Student: The target is an RWD domain-containing protein from Spodoptera, possibly just one domain of it. The binder is a nanobody, and both chains are numbered sequentially.

Target: METDNLTKQDEEIEALSAIYGDDWAMESDKTRSYSIKILEKEYEVVLYVTMPEDYPSQSPPSYEFSAPWMDRKDKSELHQALDEIYLENIGECVVFQWVEKIREVLQTIKPKKRREVNERTKSKSPPTVSSDTSLKCSY

Starting nanobody: QVQLVESGGGLVQSGDSLRLSCTASGRDDSILSMGWYRQAPGKRRELVADIFSNGKTRYADSVKGRFTISRDNTKDTVYLQMNSLKPEDTAVYYCNALYGFSFDDYWGKGTQVTVSS

This is the structural model for those sequences.
Amino acid sequence: METDNLTKQDEEIEALSAIYGDDWAMESDKTRSYSIKILEKEYEVVLYVTMPEDYPSQSPPSYEFSAPWMDRKDKSELHQALDEIYLENIGECVVFQWVEKIREVLQTIKPKKRREVNERTKSKSPPTVSSDTSLKCSY
Amino acid sequence: QVQLVESGGGLVQSGDSLRLSCTASGRDDSILSMGWYRQAPGKRRELVADIFSNGKTRYADSVKGRFTISRDNTKDTVYLQMNSLKPEDTAVYYCNALYGFSFDDYWGKGTQVTVSS
């Protein structure tokens, strides 16, 4: 039995809530479901995760993300990137790495076509989460 | 909608071999891992072996060297070759598939493996 799983989950949740503040939300304590709002440039992705009892030792979290502005190709590539992070980190906590990957993707996405009048007067200053510190579970 | 169909269980004697197979159907997304868990009466379900789409495998310590997992990605089928079976291997064996895109788990109905001494 891995009693360390719940401890690792609680440590990851505590760290994520401290970093993301109001952009972090508990969606359900019973199912251990949470959301993280990730904003870079003018783009927003909301990552939803659910942490099963055997995360991280045997299972990843389940996840979904909401990005209605994103086209199907970019969504598929993001899904594949998150899947790859899990495959490279089997047995470890992955939510921070997923958030960092989403931020990286949002920083590099190019608009397909520019017709937005308001874009000329807007500026967005994304919060910096570019520290080298990443939280990983050890076990 | 997703179906996992197991086969290959049965009653055998200690030292015998069995080969389990499981085929997943009903969803077009990539399968990140397929594998086998087992549950003996009164015990928790435990991982026996799984294989990931990148070729990595995991085995329970109690089966290393005796069991071999393999996967045919063209058929979404996983095989568990179980050699040198022991009475301690007696359990219901469940196929599991983890799909990419949302990481949904699916489970088979299980197949009984009984090893007599």

Where is the site?

Tutor: It spans the target's helical surface around H79, D83, Y86 and L87, the strand at Y63, and loop residues including Q58, P60 and I90. All structures and binding outcomes here are predicted, not measured. Each mutant is compared with the reference, the best design so far.

Student: The binder's R58, in CDR2, hydrogen bonds to the backbone of target Q58 and rests against I90. Assess whether R58Q damages predicted binding.

Tutor: It does, severely. No reliable pose emerges. Glutamine may lack the reach and charge to hold that loop backbone.

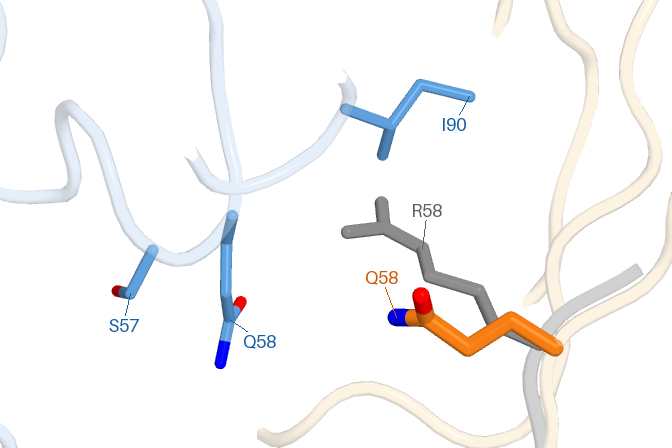
R58Q beside target S57, Q58 and I90, with the old side chain gray, the new one orange and target residues blue. Each close-up shows one of several predicted models, with close polar atoms joined by dashes; some don't hold up in repeat predictions, and the text doesn't count them.

Student: Binder S53 only grazes target L87. Does S53N undermine the reference's predicted binding?

Tutor: Yes, badly, leaving no credible pose. So faint a contact doesn't explain that; perhaps asparagine disturbs CDR2's shape.

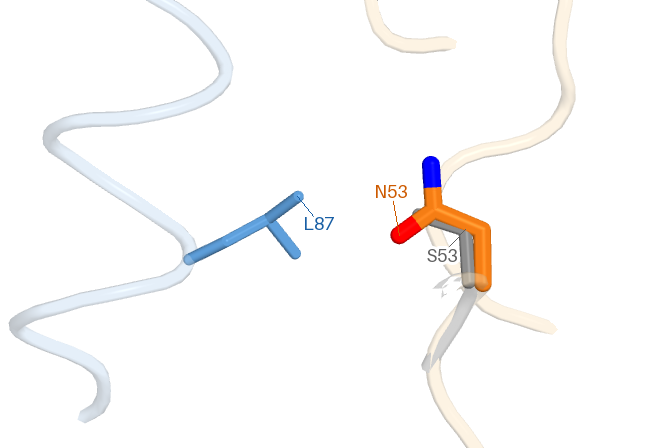
S53N near target L87.

Student: In CDR3, S102 bonds to target Y63's backbone through both its own backbone and its hydroxyl. Would S102G be a predicted gain or loss?

Tutor: A large gain, and this mutant becomes the reference. The backbone bond survives, and binder F101 now also meets target Q80. Glycine may let the loop settle closer to the strand.

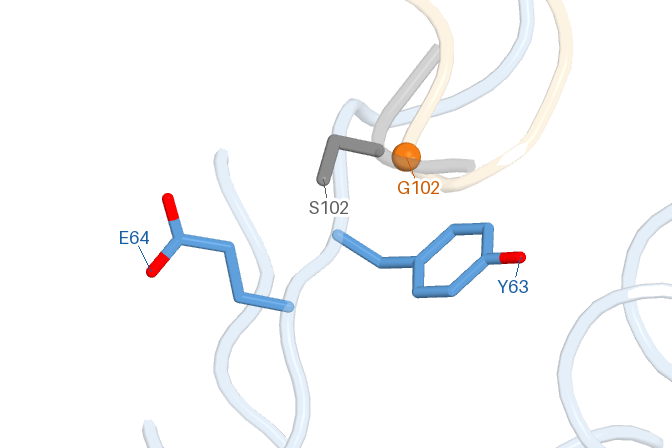
S102G with target Y63 and E64.

Student: Binder F101 lies against target S76, H79 and Q80, and its backbone bonds to D83. Assess whether F101P harms modelled binding.

Tutor: It does, greatly, and the placement becomes uncertain. Proline lacks both the aromatic ring and the backbone NH, and either could matter.

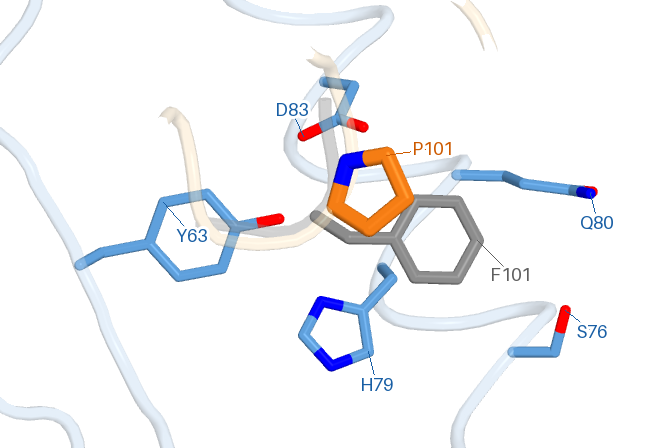
F101P with target Y63, S76, H79, Q80 and D83.

Student: Binder L98 sits against target P60. Does L98N weaken the reference's hold?

Tutor: Yes, sharply, the prediction says. Asparagine hardly reaches P60, and its polar amide probably suits that nonpolar ring poorly.

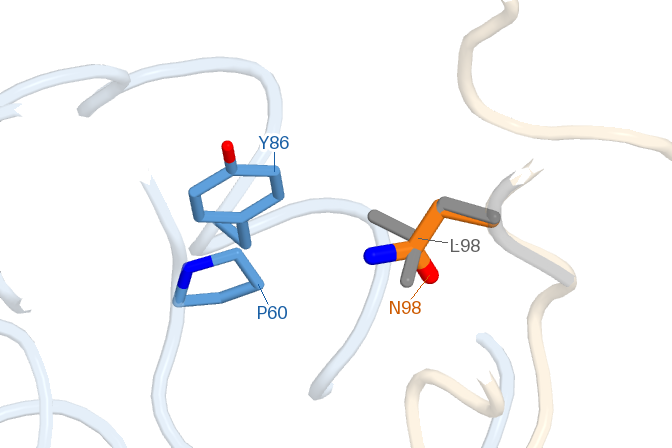
L98N with target P60 and Y86.

Student: Binder G100 just brushes target D83. Would G100P be a gain or a loss?

Tutor: A predicted loss. Proline still brushes D83, but binder F101 loses target S76 and Q80. A stiffer loop may misplace that neighboring ring.

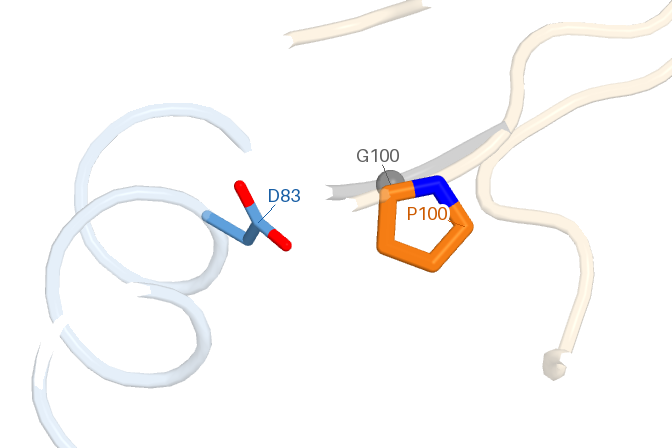
G100P near target D83.

Student: L32, in CDR1, leans on target D83 and L87. Assess whether L32Q damages expected binding.

Tutor: It does; binding suffers heavily. The pose shifts, glutamine merely skims target T50, Y63 and E64, and binder N54 loses its bond to L87's backbone. Leucine's nonpolar contact seems to help seat the nanobody on the helix.

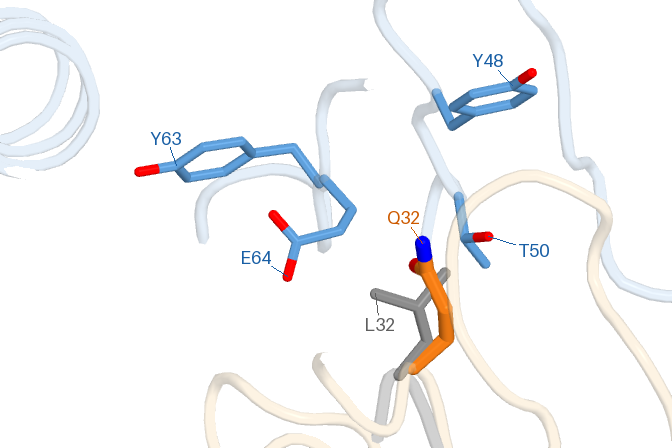
L32Q with target Y48, T50, Y63 and E64.

Student: Binder F52 covers target Y86, L87 and I90. Does F52Y undermine that grip?

Tutor: Yes, predicted binding is worse, although tyrosine keeps those contacts and adds a hydrogen bond to Y86. Stripping water from the hydroxyl may cost more than the bond repays.

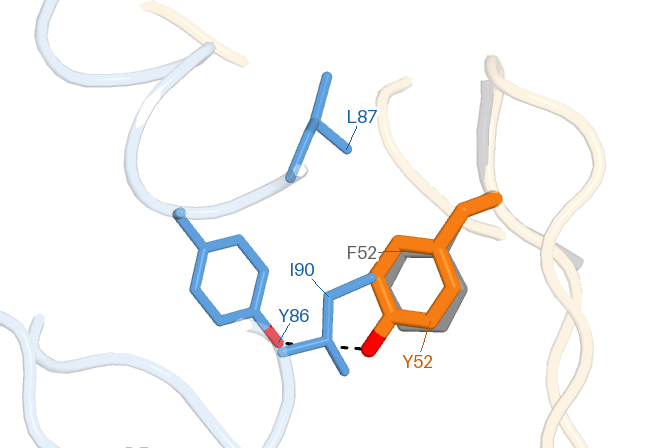
F52Y with target Y86, L87 and I90.

Student: In the reference, binder R58 bonds to the backbone of target S57 and Q58 and contacts Q58 and I90. Is R58K a gain or a loss?

Tutor: A large computed loss. Lysine keeps only the S57 bond, while binder K56 now meets I90. Charge alone appears insufficient: arginine's broad, flat tip can bridge backbone oxygens in a way that probably neither lysine nor glutamine matches.

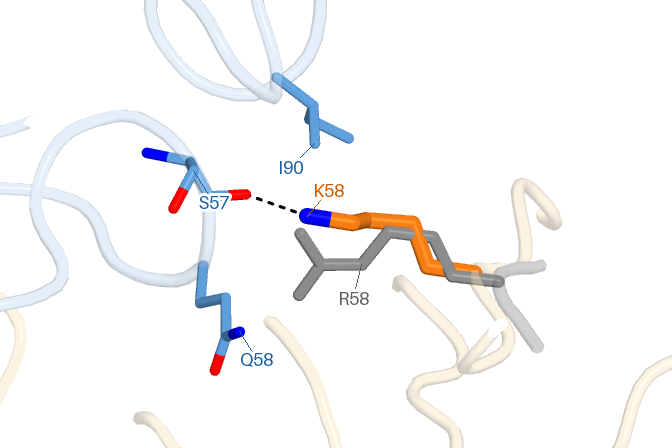
R58K with target S57, Q58 and I90.

Student: Binder G102 pairs backbone to backbone with target Y63. Assess whether G102F hurts predicted binding.

Tutor: It does, drastically, with no dependable pose. There may be no room for a ring where the chains approach so closely.

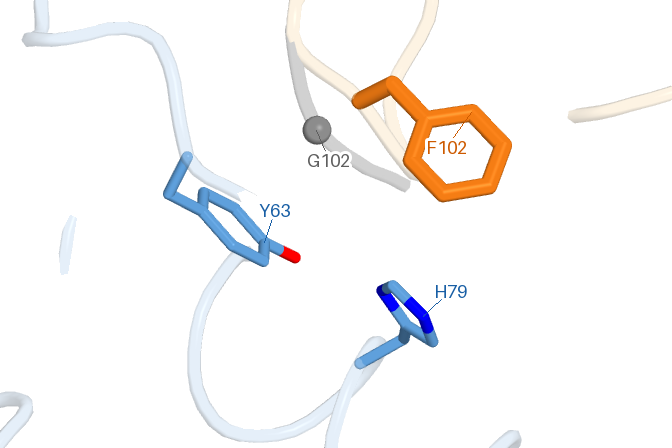
G102F with target Y63 and H79.

Student: Does F52I undermine what the binder's phenylalanine does on target Y86, L87 and I90?

Tutor: Yes, predicted binding is far worse, and the pose is doubtful. Isoleucine is nonpolar but shorter and branched. Together with tyrosine's result, this suggests the patch wants a flat ring without a polar tip.

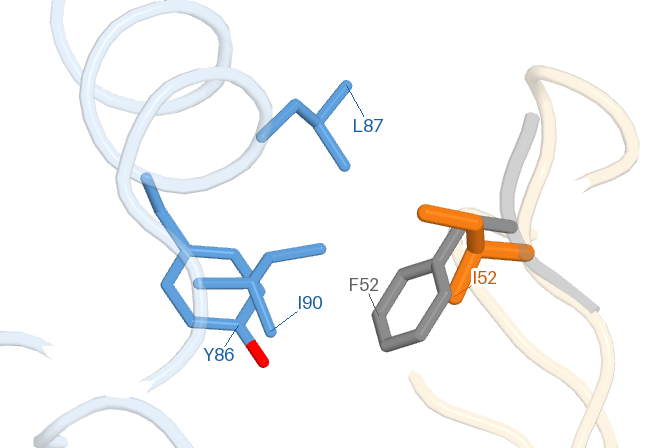
F52I with target Y86, L87 and I90.

Student: Would L98M, replacing the binder's leucine against target P60, be a gain or a loss?

Tutor: Neither one; predicted binding is about the same, so the reference keeps leucine. Methionine contacts P60 and also Y86. Unlike asparagine, it preserves the nonpolar bulk that seems to count here.

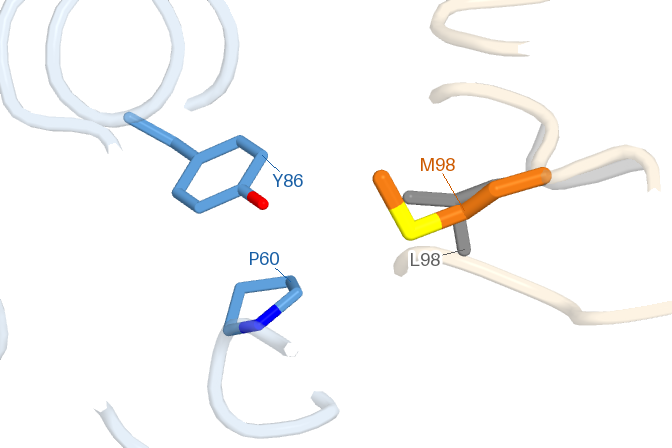
L98M with target P60 and Y86.

Student: Assess whether G102M, at the binder's backbone link to target Y63, damages binding.

Tutor: It does, markedly, in the model. Methionine meets target E64, but the Y63 bond disappears and binder F101 loses S76 and Q80. Even a flexible side chain seems to displace the loop.

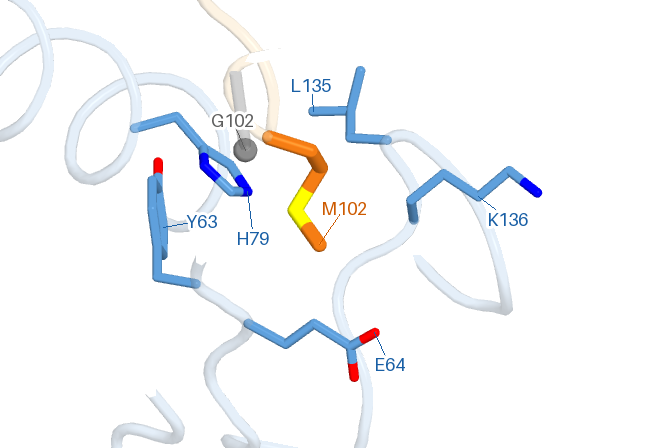
G102M with target Y63, E64, H79, L135 and K136.

Student: G102A adds only a methyl group at that same link to Y63. Does it undermine the reference?

Tutor: Yes, predicted binding drops steeply, with no trustworthy pose. Either a methyl is already too big, or the loop needs a backbone shape that favors glycine.

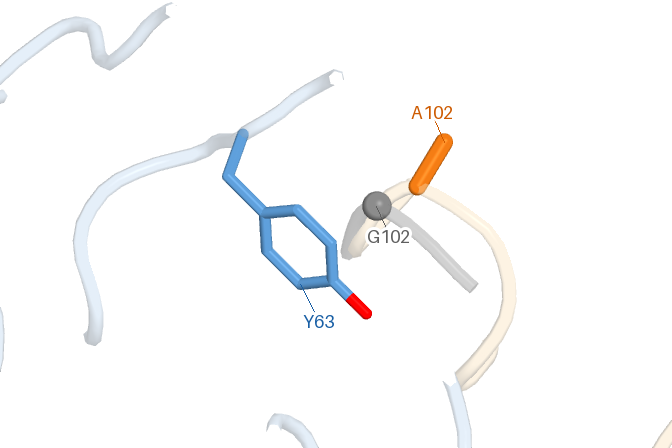
G102A near target Y63.

Student: Binder F103 nestles among target P60, Y63, D83, Y86 and W98. Would F103L be a gain or a loss?

Tutor: A predicted gain, and it joins S102G in the reference. Leucine keeps those contacts except D83, and binder L98 now reaches Y86. The smaller side chain may fit this largely aromatic pocket more comfortably, clear of the acid.

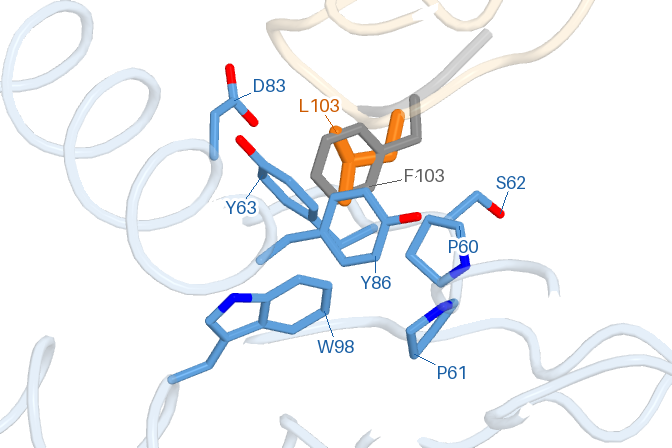
F103L with target P60, P61, S62, Y63, D83, Y86 and W98.

Student: Binder G102 still hydrogen bonds to target Y63 in this reference. Assess whether G102L damages modelled binding.

Tutor: It does, severely. Leucine keeps the backbone pairing and contacts target E64, and binder F101 gains backbone bonds to Y63 and H79. But F101 loses S76 and Q80, and binder R58 no longer rests against target Q58. The new bonds apparently cannot offset the disturbed fit.

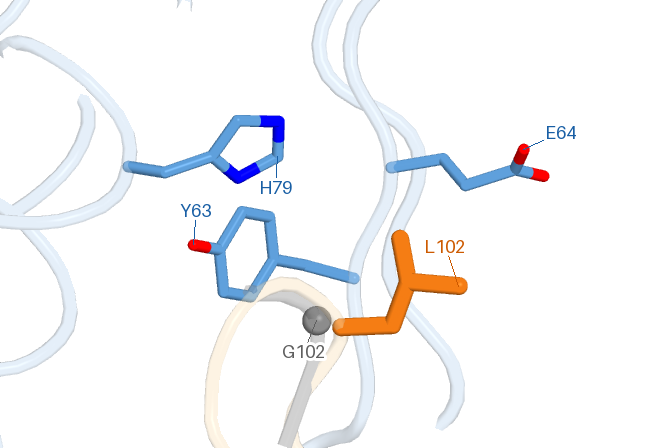
G102L with target Y63, E64 and H79.

Student: Does G102R undermine what the binder's glycine achieves against target Y63?

Tutor: Yes, predicted binding is far worse. Arginine retains the backbone pairing and forms a salt bridge with target E64, yet binder F101 loses Q80. Every side chain tried here trails glycine, suggesting that loop fit matters more than added contacts.

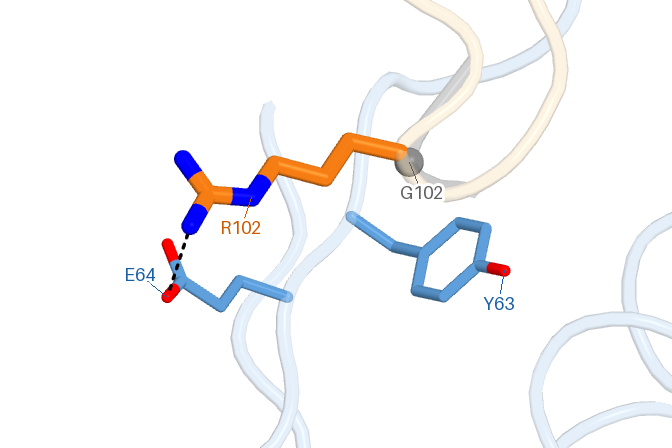
G102R with target Y63 and E64.

Student: Which design is best overall?

Tutor: S102G+F103L, which has a confidently modelled interface and is predicted to bind far better than the start.

Its sequence: QVQLVESGGGLVQSGDSLRLSCTASGRDDSILSMGWYRQAPGKRRELVADIFSNGKTRYADSVKGRFTISRDNTKDTVYLQMNSLKPEDTAVYYCNALYGFGLDDYWGKGTQVTVSS

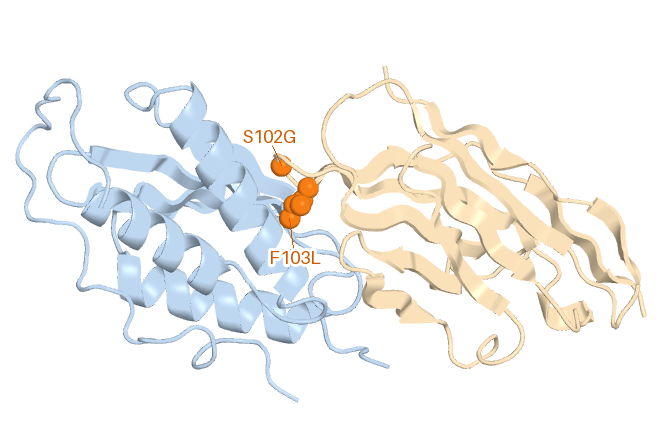
The final complex, with the target pale blue, the binder pale orange and side chains that differ from the start as orange spheres.

Student: So what does this target want from a binder?

Tutor: The predictions favor a flexible CDR3 lying close to the strand. That means glycine at 102 to pair with target Y63, F101 along the helix, and leucine at 103 in the pocket of target P60, Y63, Y86 and W98. Binder position 98 takes leucine or methionine against P60. Outside CDR3, they favor the binder's L32 against target D83 and L87, F52 over Y86, L87 and I90, and R58 for the loop backbone at S57 and Q58.

On the binder, they disfavor proline at 100 or 101, any side chain at 102, polar replacements at 32, 52 or 98, isoleucine at 52, asparagine at 53, and lysine or glutamine at 58. Shape and nonpolar fit appear to count for more here than an extra hydrogen bond or salt bridge.